# Reshaping an antibody interface on a bis(5'-nucleosyl)-tetraphosphatase

The target is a symmetrical bis(5'-nucleosyl)-tetraphosphatase from Atopostipes, or possibly one domain of it. The site is largely helical, bordered by loops and both chain ends, and mixes hydrophobic with charged side chains. The binder is an antibody Fv, numbered sequentially along each chain.

Target sequence: MINSEPVVYSGMYTSYTREQLIDLVKKKMSKKRFEHVLRVEKTAIQLAREYAADVEKASIAALLHDVAKEQSEAEMRDIVISENLNLDLLQFGSQIWHAPVGSILAEREYGISDDEILEAIKYHTIAAPEMSLIAQIIFVADYIEPGRTHEAAKEARKLASYSLRDAVRFEITQTIKYLVEKEERIYPSAIDAYNAWIERKMS

Starting Fv: VH: QVQLVQSGAEVKKPGASVKVSCKASGYTNTFYYTQWVRQAPGQGLEWMGEIFWWDGEPEYTENFKDRVTMTRDTSTSTVYMELSSLRSEDTAVYYCARQLPRRLKEPNRVVWGQGTLVTVSS VL: DIQMTQSPSSLSASVGDRVTITCGASENNDEGFNWYQQKPGKAPKLLIYGVDNLADGVPSRFSGSGSGTDFTLTISSLQPEDFATYYCQNSHNLMWTFGQGTKVEIK

Folding the sequences together gives this model.
């Protein structure tokens, strides 16, 4: 009685079948990145089942979350400018561009119009002060998928098994700690997310 | 309703091994940890380690890592804890436990098995 | 590892008494701190999670308090069914750690 049945897409959020979407995503990235994406999808589906979230949305958002990851800096910069994303992004390294750019690509090139799917992609790297359940799931799944073997990932994985909210808060905290330790600049919205999530105590 | 049902009491001689089972019912997900805790007569609770159901990977405390093996059987929804090289001080009740996922505004919930008495005597 | 130290190891009290059990942690333990109740022959039962939140079905006479390294379980008016052993516990790190327990005996 293990709930491991394949996700069958309804057509409500995309006209592609899951298999078609996987084939499209595979063409956008290296083999290693694609294997990571599949592990994230599997993790996100399981978290969606655990926390009674929309499994189809979690699958779609996970498959699309890194579609911009291996685009050139020039291509991503052009999208930041042409799509009127927050230009403050350009003052920081390209490692924070792929999530918001990926959300634009998901809408433009994959026909995704569902706001929760698009937000989950947009926030999967930095988070946000407010995140839907799907956004929280993708944020955590990207951090804890089985290919992540460092100690913080192990700790987050254990938290996620019983408290998605605690896993989100832990991941945000660890990311800030890492950036401080490396003396890297911190995008301002990351601090906003941190402040919002450490102040939330929900019973 | 989630339940953890453990195998029955065992009597063993020093030097033998024991394998305690813990079967989940009313529970269909795979993203969880099963904890193992023992309690010697008149003593407190001692955590032995855990196993992650999804990949079957265990983590053990230093005190037990050389003698304990935790495994799972996906076909029967059962986790096993095997303790080898038994000594009289291993006489205890052995519990499995699992913390359940907490959704928005739900309380934390932990489910315990009924316990398995293992007696080690010559 | 977080080490948990309970006090007292045992106590006797009358029905209606206010009972207080304390637990010290070797390092900050606010988010991972819990209390368990165990009756003879039974598995432990979660009473309080996250320092001060009552678990489901736990009577309001039970309360938790504390912060940092010092925590308290209070039973405001002891009832006969509260005869049990109580454990503090840390559940958030990569391991579980229990205090040594406090046996409450009702006169």
């Amino acid at each position: 009685m293990i709930n491991s049945e394949p996700v069958v897409y309804s057509g409500m959020y995309t006209s592609y079948t899951r298999e078609q979407l996987i084939d499209l995503v595979k063409k956008k990235m290296s083999k290693k990145r694609f294997e990571h994406v599949l592990r994230v999808e599997k993790t996100a589906i399981q978290l969606a089942r655990e926390y009674a979230a929309d499994v189809e949305k979690a699958s779609i958002a996970a498959l699309l979350h890194d579609v911009a990851k291996e685009q050139s800096e020039a291509e991503m910069r052009d999208i930041v400018i042409s799509e009127n994303l927050n230009l403050d992004l350009l003052q920081f390294g390209s490692q924070i561009w792929h999530a918001p750019v990926g959300s634009i690509l998901a809408e433009r090139e994959y026909g995704i119009s569902d706001d929760e799917i698009l937000e989950a992609i947009k926030y999967h790297t930095i988070a946000a002060p407010e995140m839907s359940l799907i956004a929280q799931i993708i944020f955590v799944a990207d951090y804890i998928e089985p290919g992540r073997t460092h100690e913080a990932a192990k700790e987050a994985r254990k938290l996620a098994s019983y408290s998605l909210r605690d896993a989100v808060r832990f991941e945000i905290t660890q990311t800030i700690k890492y950036l401080v330790e490396k003396e890297e600049r911190i995008y301002p919205s990351a601090i906003d997310a941190y402040n919002a999530w450490i102040e939330r105590k929900m019973s | 309703q989630v339940q953890l049902v453990q195998s029955g009491a065992e009597v063993k001689k020093p030097g033998a091994s024991v394998k305690v089972s813990c079967k989940a019912s009313g529970y269909t997900n795979t993203f969880y940890y099963t904890q193992w805790v023992r309690q010697a007569p008149g003593q407190g609770l001692e955590w032995m380690g855990e196993i992650f159901w999804w990949d079957g990977e265990p983590e053990y405390t230093e005190n037990f890592k050389d003698r304990v093996t935790m495994t799972r059987d996906t076909s029967t929804s059962t986790v096993y804890m095997e303790l080898s090289s038994l000594r009289s001080e291993d006489t205890a009740v052995y519990y499995c436990a699992r913390q359940l996922p907490r959704r928005l505004k739900e309380p934390n919930r932990v489910v315990w098995g009924q316990g398995t008495l293992v007696t080690v005597s010559s | 590892d977080i080490q948990m130290t309970q006090s007292p190891s045992s106590l006797s009290a009358s029905v209606g008494d206010r009972v207080t059990i304390t637990c010290g942690a070797s390092e900050n333990n606010d988010e991972g701190f819990n209390w368990y109740q165990q009756k003879p022959g039974k598995a432990p039962k979660l009473l309080i999670y996250g320092v001060d939140n009552l678990a489901d079905g736990v009577p309001s006479r039970f309360s938790g308090s504390g912060s940092g390294t010092d925590f308290t379980l209070t039973i405001s008016s002891l009832q006969p069914e509260d005869f049990a052993t109580y454990y503090c516990q840390n559940s958030h790190n990569l391991m579980w750690t229990f205090g040594q327990g406090t046996k409450v005996e009702i006169k």

All structures here are models, and every gain, loss or tie in binding is calculated, not measured. Each step is compared with the baseline, the best design up to that point.

## Heavy-chain F52Y and R103G

Together, F52Y and R103G are predicted to impair binding severely. In the baseline, heavy-chain F52 in CDR-H2 rests against target R157, while R103 in CDR-H3 lies over target Y51 and A52 and hydrogen-bonds to the target E50 backbone. The variant cannot be placed reliably, so either the added hydroxyl or the deleted side chain could be responsible.

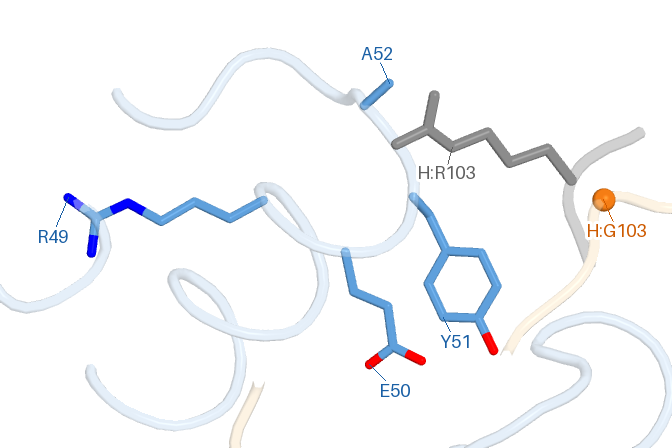
Heavy-chain R103G beside target R49, E50, Y51 and A52, with the old side chain gray, the new residue orange and the target blue. Here and below, any dashes link polar atoms that lie close in one sampled model; a bond that most other predictions lack is treated as absent in the text.

## Heavy-chain E106P

E106P ranks far worse. This CDR-H3 glutamate has no lasting contact with the target, and the variant finds no convincing binding mode. Contacts do not explain the result, but proline restricts the backbone and may distort the loop.

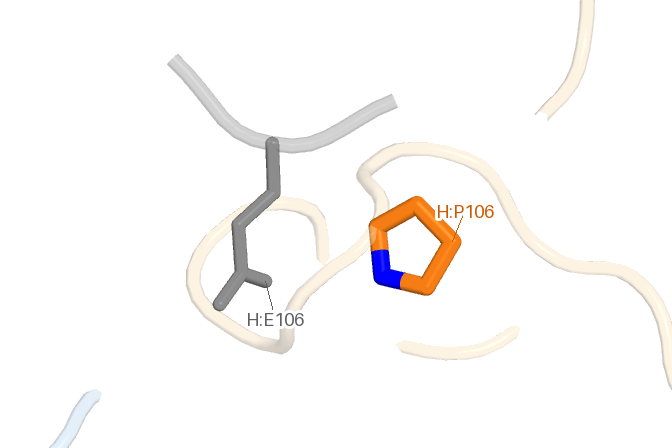
Heavy-chain E106P overlaid on the baseline pose, with no target residue near enough to draw.

## Heavy-chain Y33F, R102Q and R103L

With Y33F, R102Q and R103L, predicted binding is essentially unchanged, and the baseline stays. Heavy-chain F33 meets target K158 and S161 just as tyrosine does. Q102 gives up a salt bridge to target D166 but keeps the backbone hydrogen bond to Y162, and it removes a positive charge near target R165. L103 retains only the contact with target Y51. The lost polar contacts may be dispensable, or gains and losses may cancel.

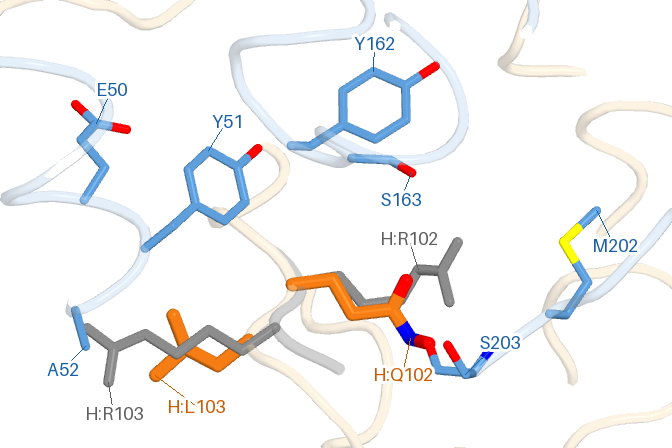
Heavy-chain R102Q and R103L near target E50, Y51, A52, Y162 and S163.

## Heavy-chain T28I and Y33N, light-chain G50Y

The combination of T28I, Y33N and G50Y is predicted to bind worse. Heavy-chain I28 leans on target M1, moving its backbone hydrogen bond there from N3, and light-chain Y50 newly reaches target M202. Heavy-chain N33, however, only grazes target K158 and S161. Losing that aromatic ring plausibly outweighs the additions, though its effect is not isolated.

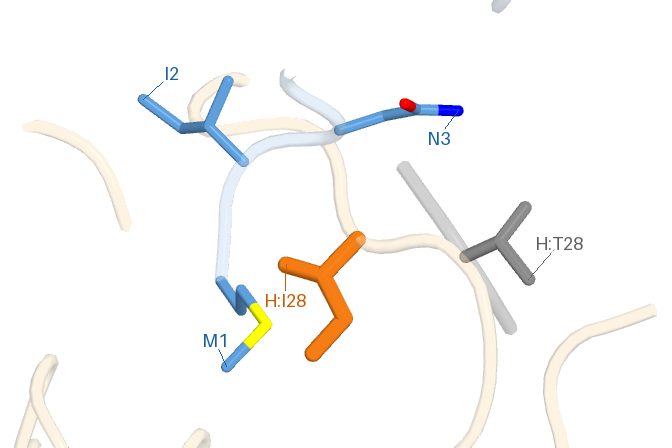
Heavy-chain T28I beside target M1, I2 and N3.

## Heavy-chain R103M

R103M alone is predicted to improve binding and becomes the baseline. Methionine keeps the contact with target Y51 while giving up A52 and the hydrogen bond to the E50 backbone. Elsewhere, heavy-chain W54 gains contact with target Q46, and L104 with target R165. A flexible, uncharged side chain probably covers the tyrosine without the cost of partly burying a charge.

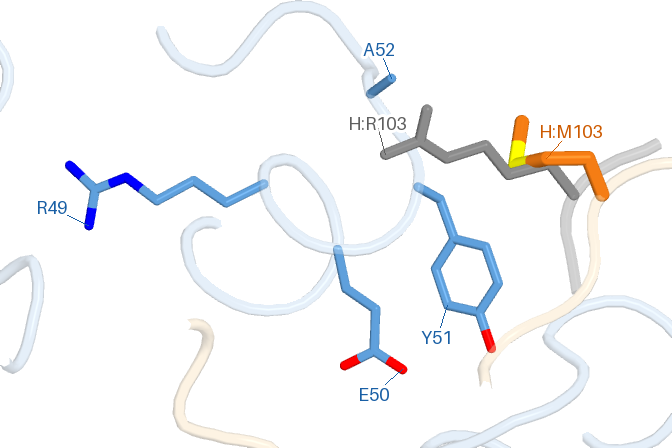
Heavy-chain R103M against target R49, E50, Y51 and A52.

## Heavy-chain T30G and D55L

T30G with D55L is predicted to stabilize the complex, and both are carried forward. Glycine surrenders the threonine's hydrogen bond to target Q46 and most of its contact with I2. Leucine replaces an unengaged aspartate and settles against target P146, a natural hydrophobic partner. Heavy-chain R98 also gains a salt bridge to target E50, and N29 meets target R49. The benefit could come from the leucine, a resettled CDR-H1, or both.

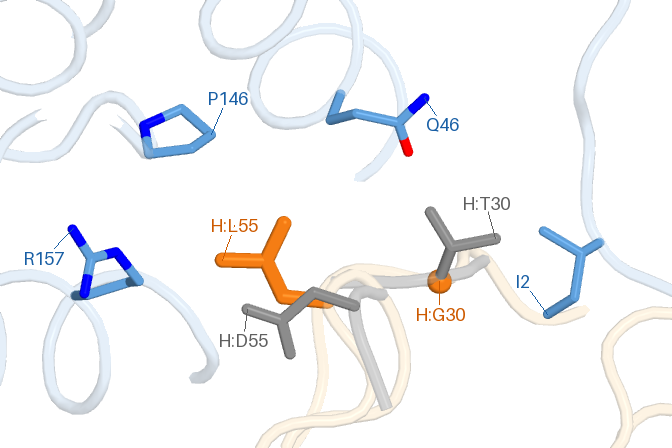
Heavy-chain T30G and D55L with target I2, Q46, P146 and R157.

## Heavy-chain F31M and L100F

Predicted binding falls sharply with F31M and L100F. Heavy-chain F31 spans target Q46, L47, I144, A160 and S161; methionine shifts toward T43 and loses A160 and S161. F100, like the leucine before it, only brushes the target around Y162. Light-chain E31 also loses its salt bridge to target K201, although new polar contacts form elsewhere. The ring at heavy-chain 31 likely fills its niche better, but the bulkier residue at 100 may share the blame.

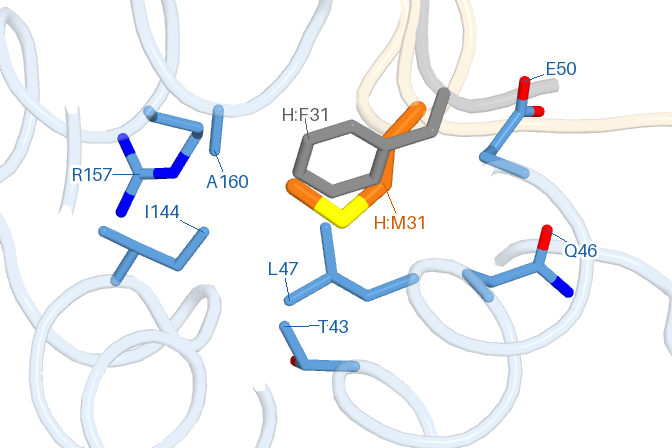
Heavy-chain F31M among target T43, Q46, L47, I144 and A160.

## Heavy-chain Y32I, E50R and R102H

Y32I, E50R and R102H together rank much worse, leaving no dependable model of the complex. In the baseline, heavy-chain Y32 skims target I2 and S161, E50 pairs with target K158, and R102 engages target Y162 and D166. Reversing the charge opposite K158 is the obvious suspect, though the mutations cannot be separated.

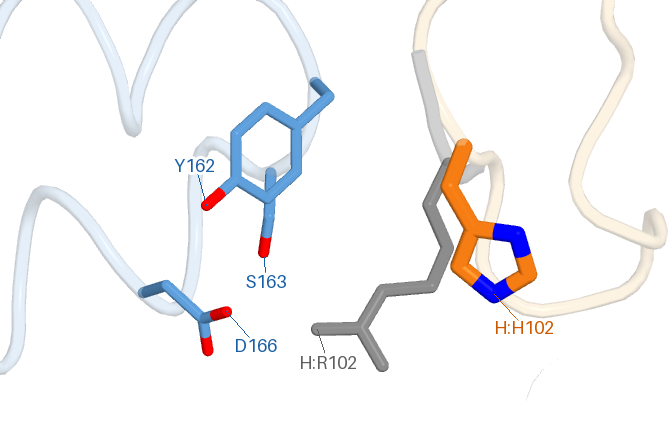
Heavy-chain R102H near target Y162, S163 and D166.

## Heavy-chain T28Q and P101G, light-chain L94D

T28Q, P101G and L94D are predicted to destabilize the complex greatly. Heavy-chain Q28 moves its backbone hydrogen bond from target M1 to N3. G101 abandons the proline's contacts with target E50 and Y51, and the salt bridge from heavy-chain R98 disappears. In CDR-L3, light-chain L94 lies against target K154 and E155, whereas aspartate puts negative charge near E151 and E155. Repulsion and a looser CDR-H3 may both contribute.

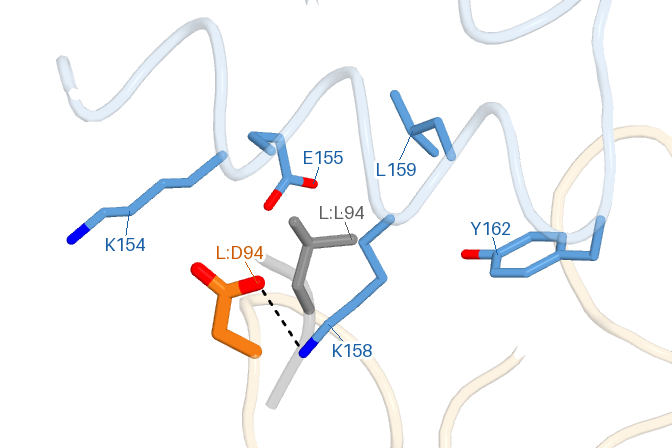
Light-chain L94D beside target K154, E155, K158 and Y162.

## Heavy-chain R102M and M103I

R102M with M103I ranks about level, so neither is kept. Heavy-chain M102 loses the salt bridge to target D166 but holds the backbone hydrogen bond to Y162, and I103 still covers target Y51. A salt bridge from heavy-chain E59 to target K154 appears, while that from light-chain E31 to K201 goes. As with glutamine, the backbone at 102 seems to matter more than the charge.

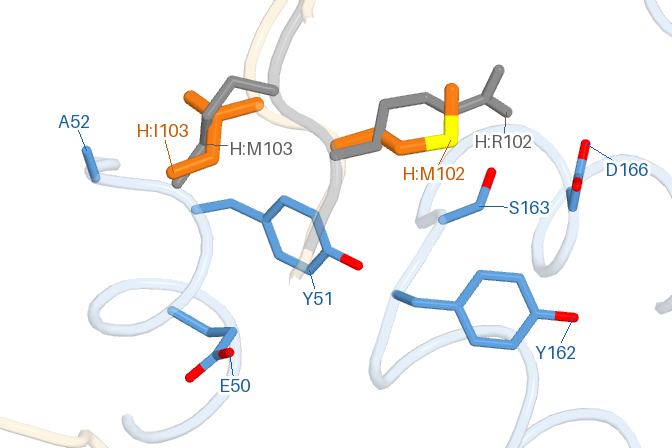
Heavy-chain R102M and M103I near target Y51, Y162 and D166.

## Heavy-chain T28L, F31R and Y33W

The variant carrying T28L, F31R and Y33W is predicted to bind far worse, and its position on the target is uncertain. The baseline residues contact target M1, the L47–I144 niche and K158–S161, respectively. Arginine would bring charge into a largely hydrophobic spot, and tryptophan might crowd K158, but both explanations are conjecture.

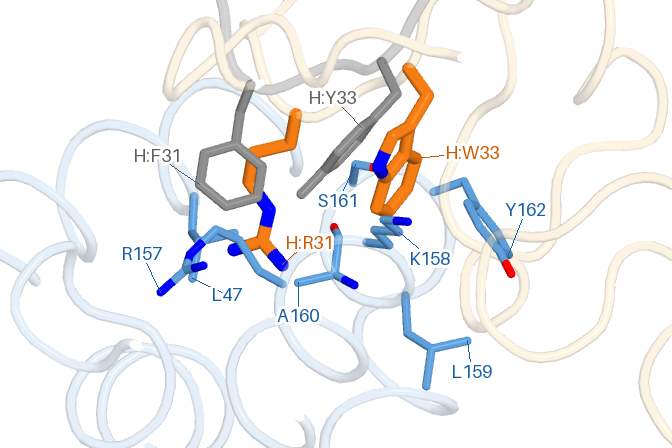
Heavy-chain F31R and Y33W overlaid on the baseline pose near target L47, R157, K158 and S161.

## Heavy-chain Y27F, N29G and W53F

Y27F, N29G and W53F are predicted to improve binding, and all enter the baseline. Heavy-chain F27 releases target N3 and only brushes I2, while F53 preserves the tryptophan's contact with I2. G29 replaces the asparagine's contacts with target R49 and E50 by a hydrogen bond from its own backbone to E50. Heavy-chain T28 now bonds to the target R49 backbone, F31 reaches target E50, and E59 pairs with target K158. Trimming side chains may let CDR-H1 sit closer to the helix, though no single mutation can be credited.

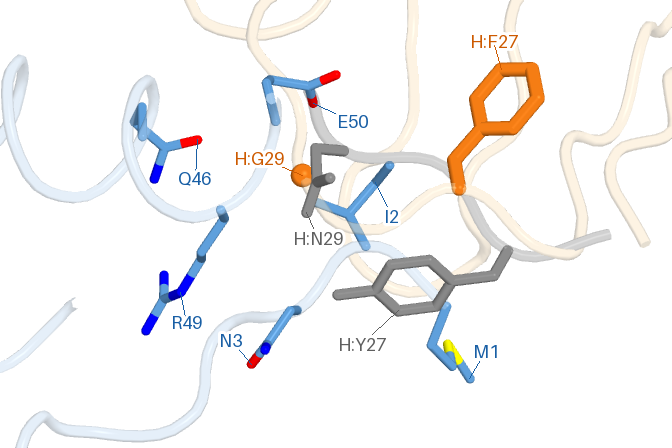
Heavy-chain N29G and Y27F with target I2, N3, Q46, R49 and E50.

## Heavy-chain E59V and L100T, light-chain N53E

E59V, L100T and N53E are predicted to impair binding. Valine removes the salt bridge from heavy-chain 59 to target K158. Heavy-chain 100 remains marginal to target Y162, and light-chain 53 stays unengaged. Light-chain N93 also loses its backbone hydrogen bond to K158, and L94 its contact with Y162. Weaker anchoring around the lysine is the likeliest explanation.

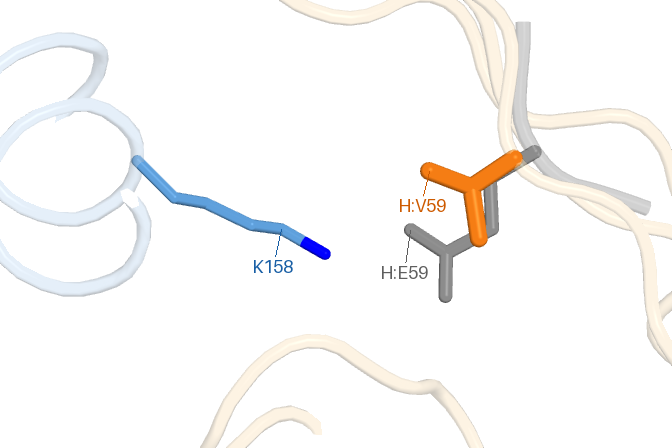
Heavy-chain E59V opposite target K158.

## Heavy-chain F52R and M103W

F52R with M103W ranks far worse and yields no trustworthy pose. Arginine would replace the ring against target R157 with a like charge, and tryptophan may be too bulky beside target Y51. Either could account for the result.

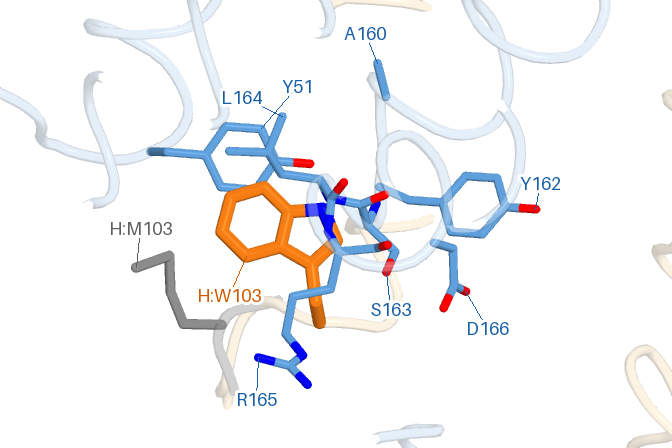
Heavy-chain M103W overlaid on the baseline pose near target Y51, Y162, R165 and D166.

## What the target favors

The best design carries heavy-chain Y27F, N29G, T30G, W53F, D55L and R103M. It is predicted to bind far better than the start, with a confidently modelled interface.

Final Fv: VH: QVQLVQSGAEVKKPGASVKVSCKASGFTGGFYYTQWVRQAPGQGLEWMGEIFFWLGEPEYTENFKDRVTMTRDTSTSTVYMELSSLRSEDTAVYYCARQLPRMLKEPNRVVWGQGTLVTVSS VL: DIQMTQSPSSLSASVGDRVTITCGASENNDEGFNWYQQKPGKAPKLLIYGVDNLADGVPSRFSGSGSGTDFTLTISSLQPEDFATYYCQNSHNLMWTFGQGTKVEIK

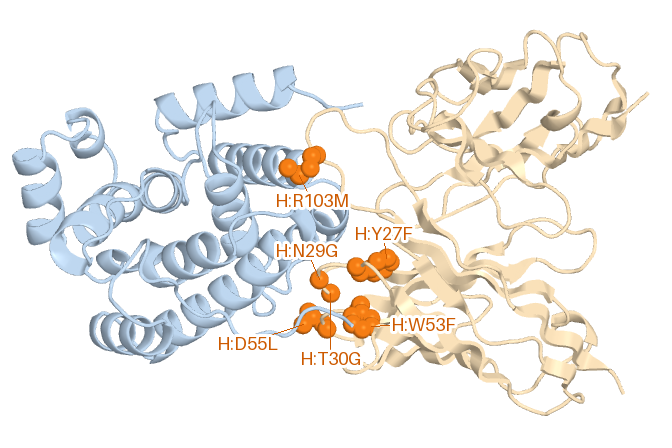
The final complex, with the target pale blue, the binder pale orange and the mutated side chains as orange spheres.

The predictions favor an interface built mainly on the heavy chain. F31 fills the niche at target L47, I144 and A160, while glycines at 29 and 30 offer backbone hydrogen bonds to target E50 and Q46. Aromatic residues suit heavy-chain 33 and 52, against target K158 and R157, and W54 and L55 cover target P146. Target Y51 is best served by heavy-chain P101 and a medium-sized hydrophobic residue at 103, where methionine is the only individually demonstrated gain in predicted binding.

Charges should be complementary: heavy-chain E50 and E59 facing target K158, heavy-chain R98 facing target E50, and light-chain E31 facing target K201. Heavy-chain 102 appears to need chiefly its backbone bond to target Y162, and light-chain 94 suits leucine.

The models argue against proline at heavy-chain 106. More tentatively, since these mutations came in combinations, they disfavor arginine at heavy-chain 31, 50 or 52, glycine at 101, very small or very large residues at 103, and an acid at light-chain 94.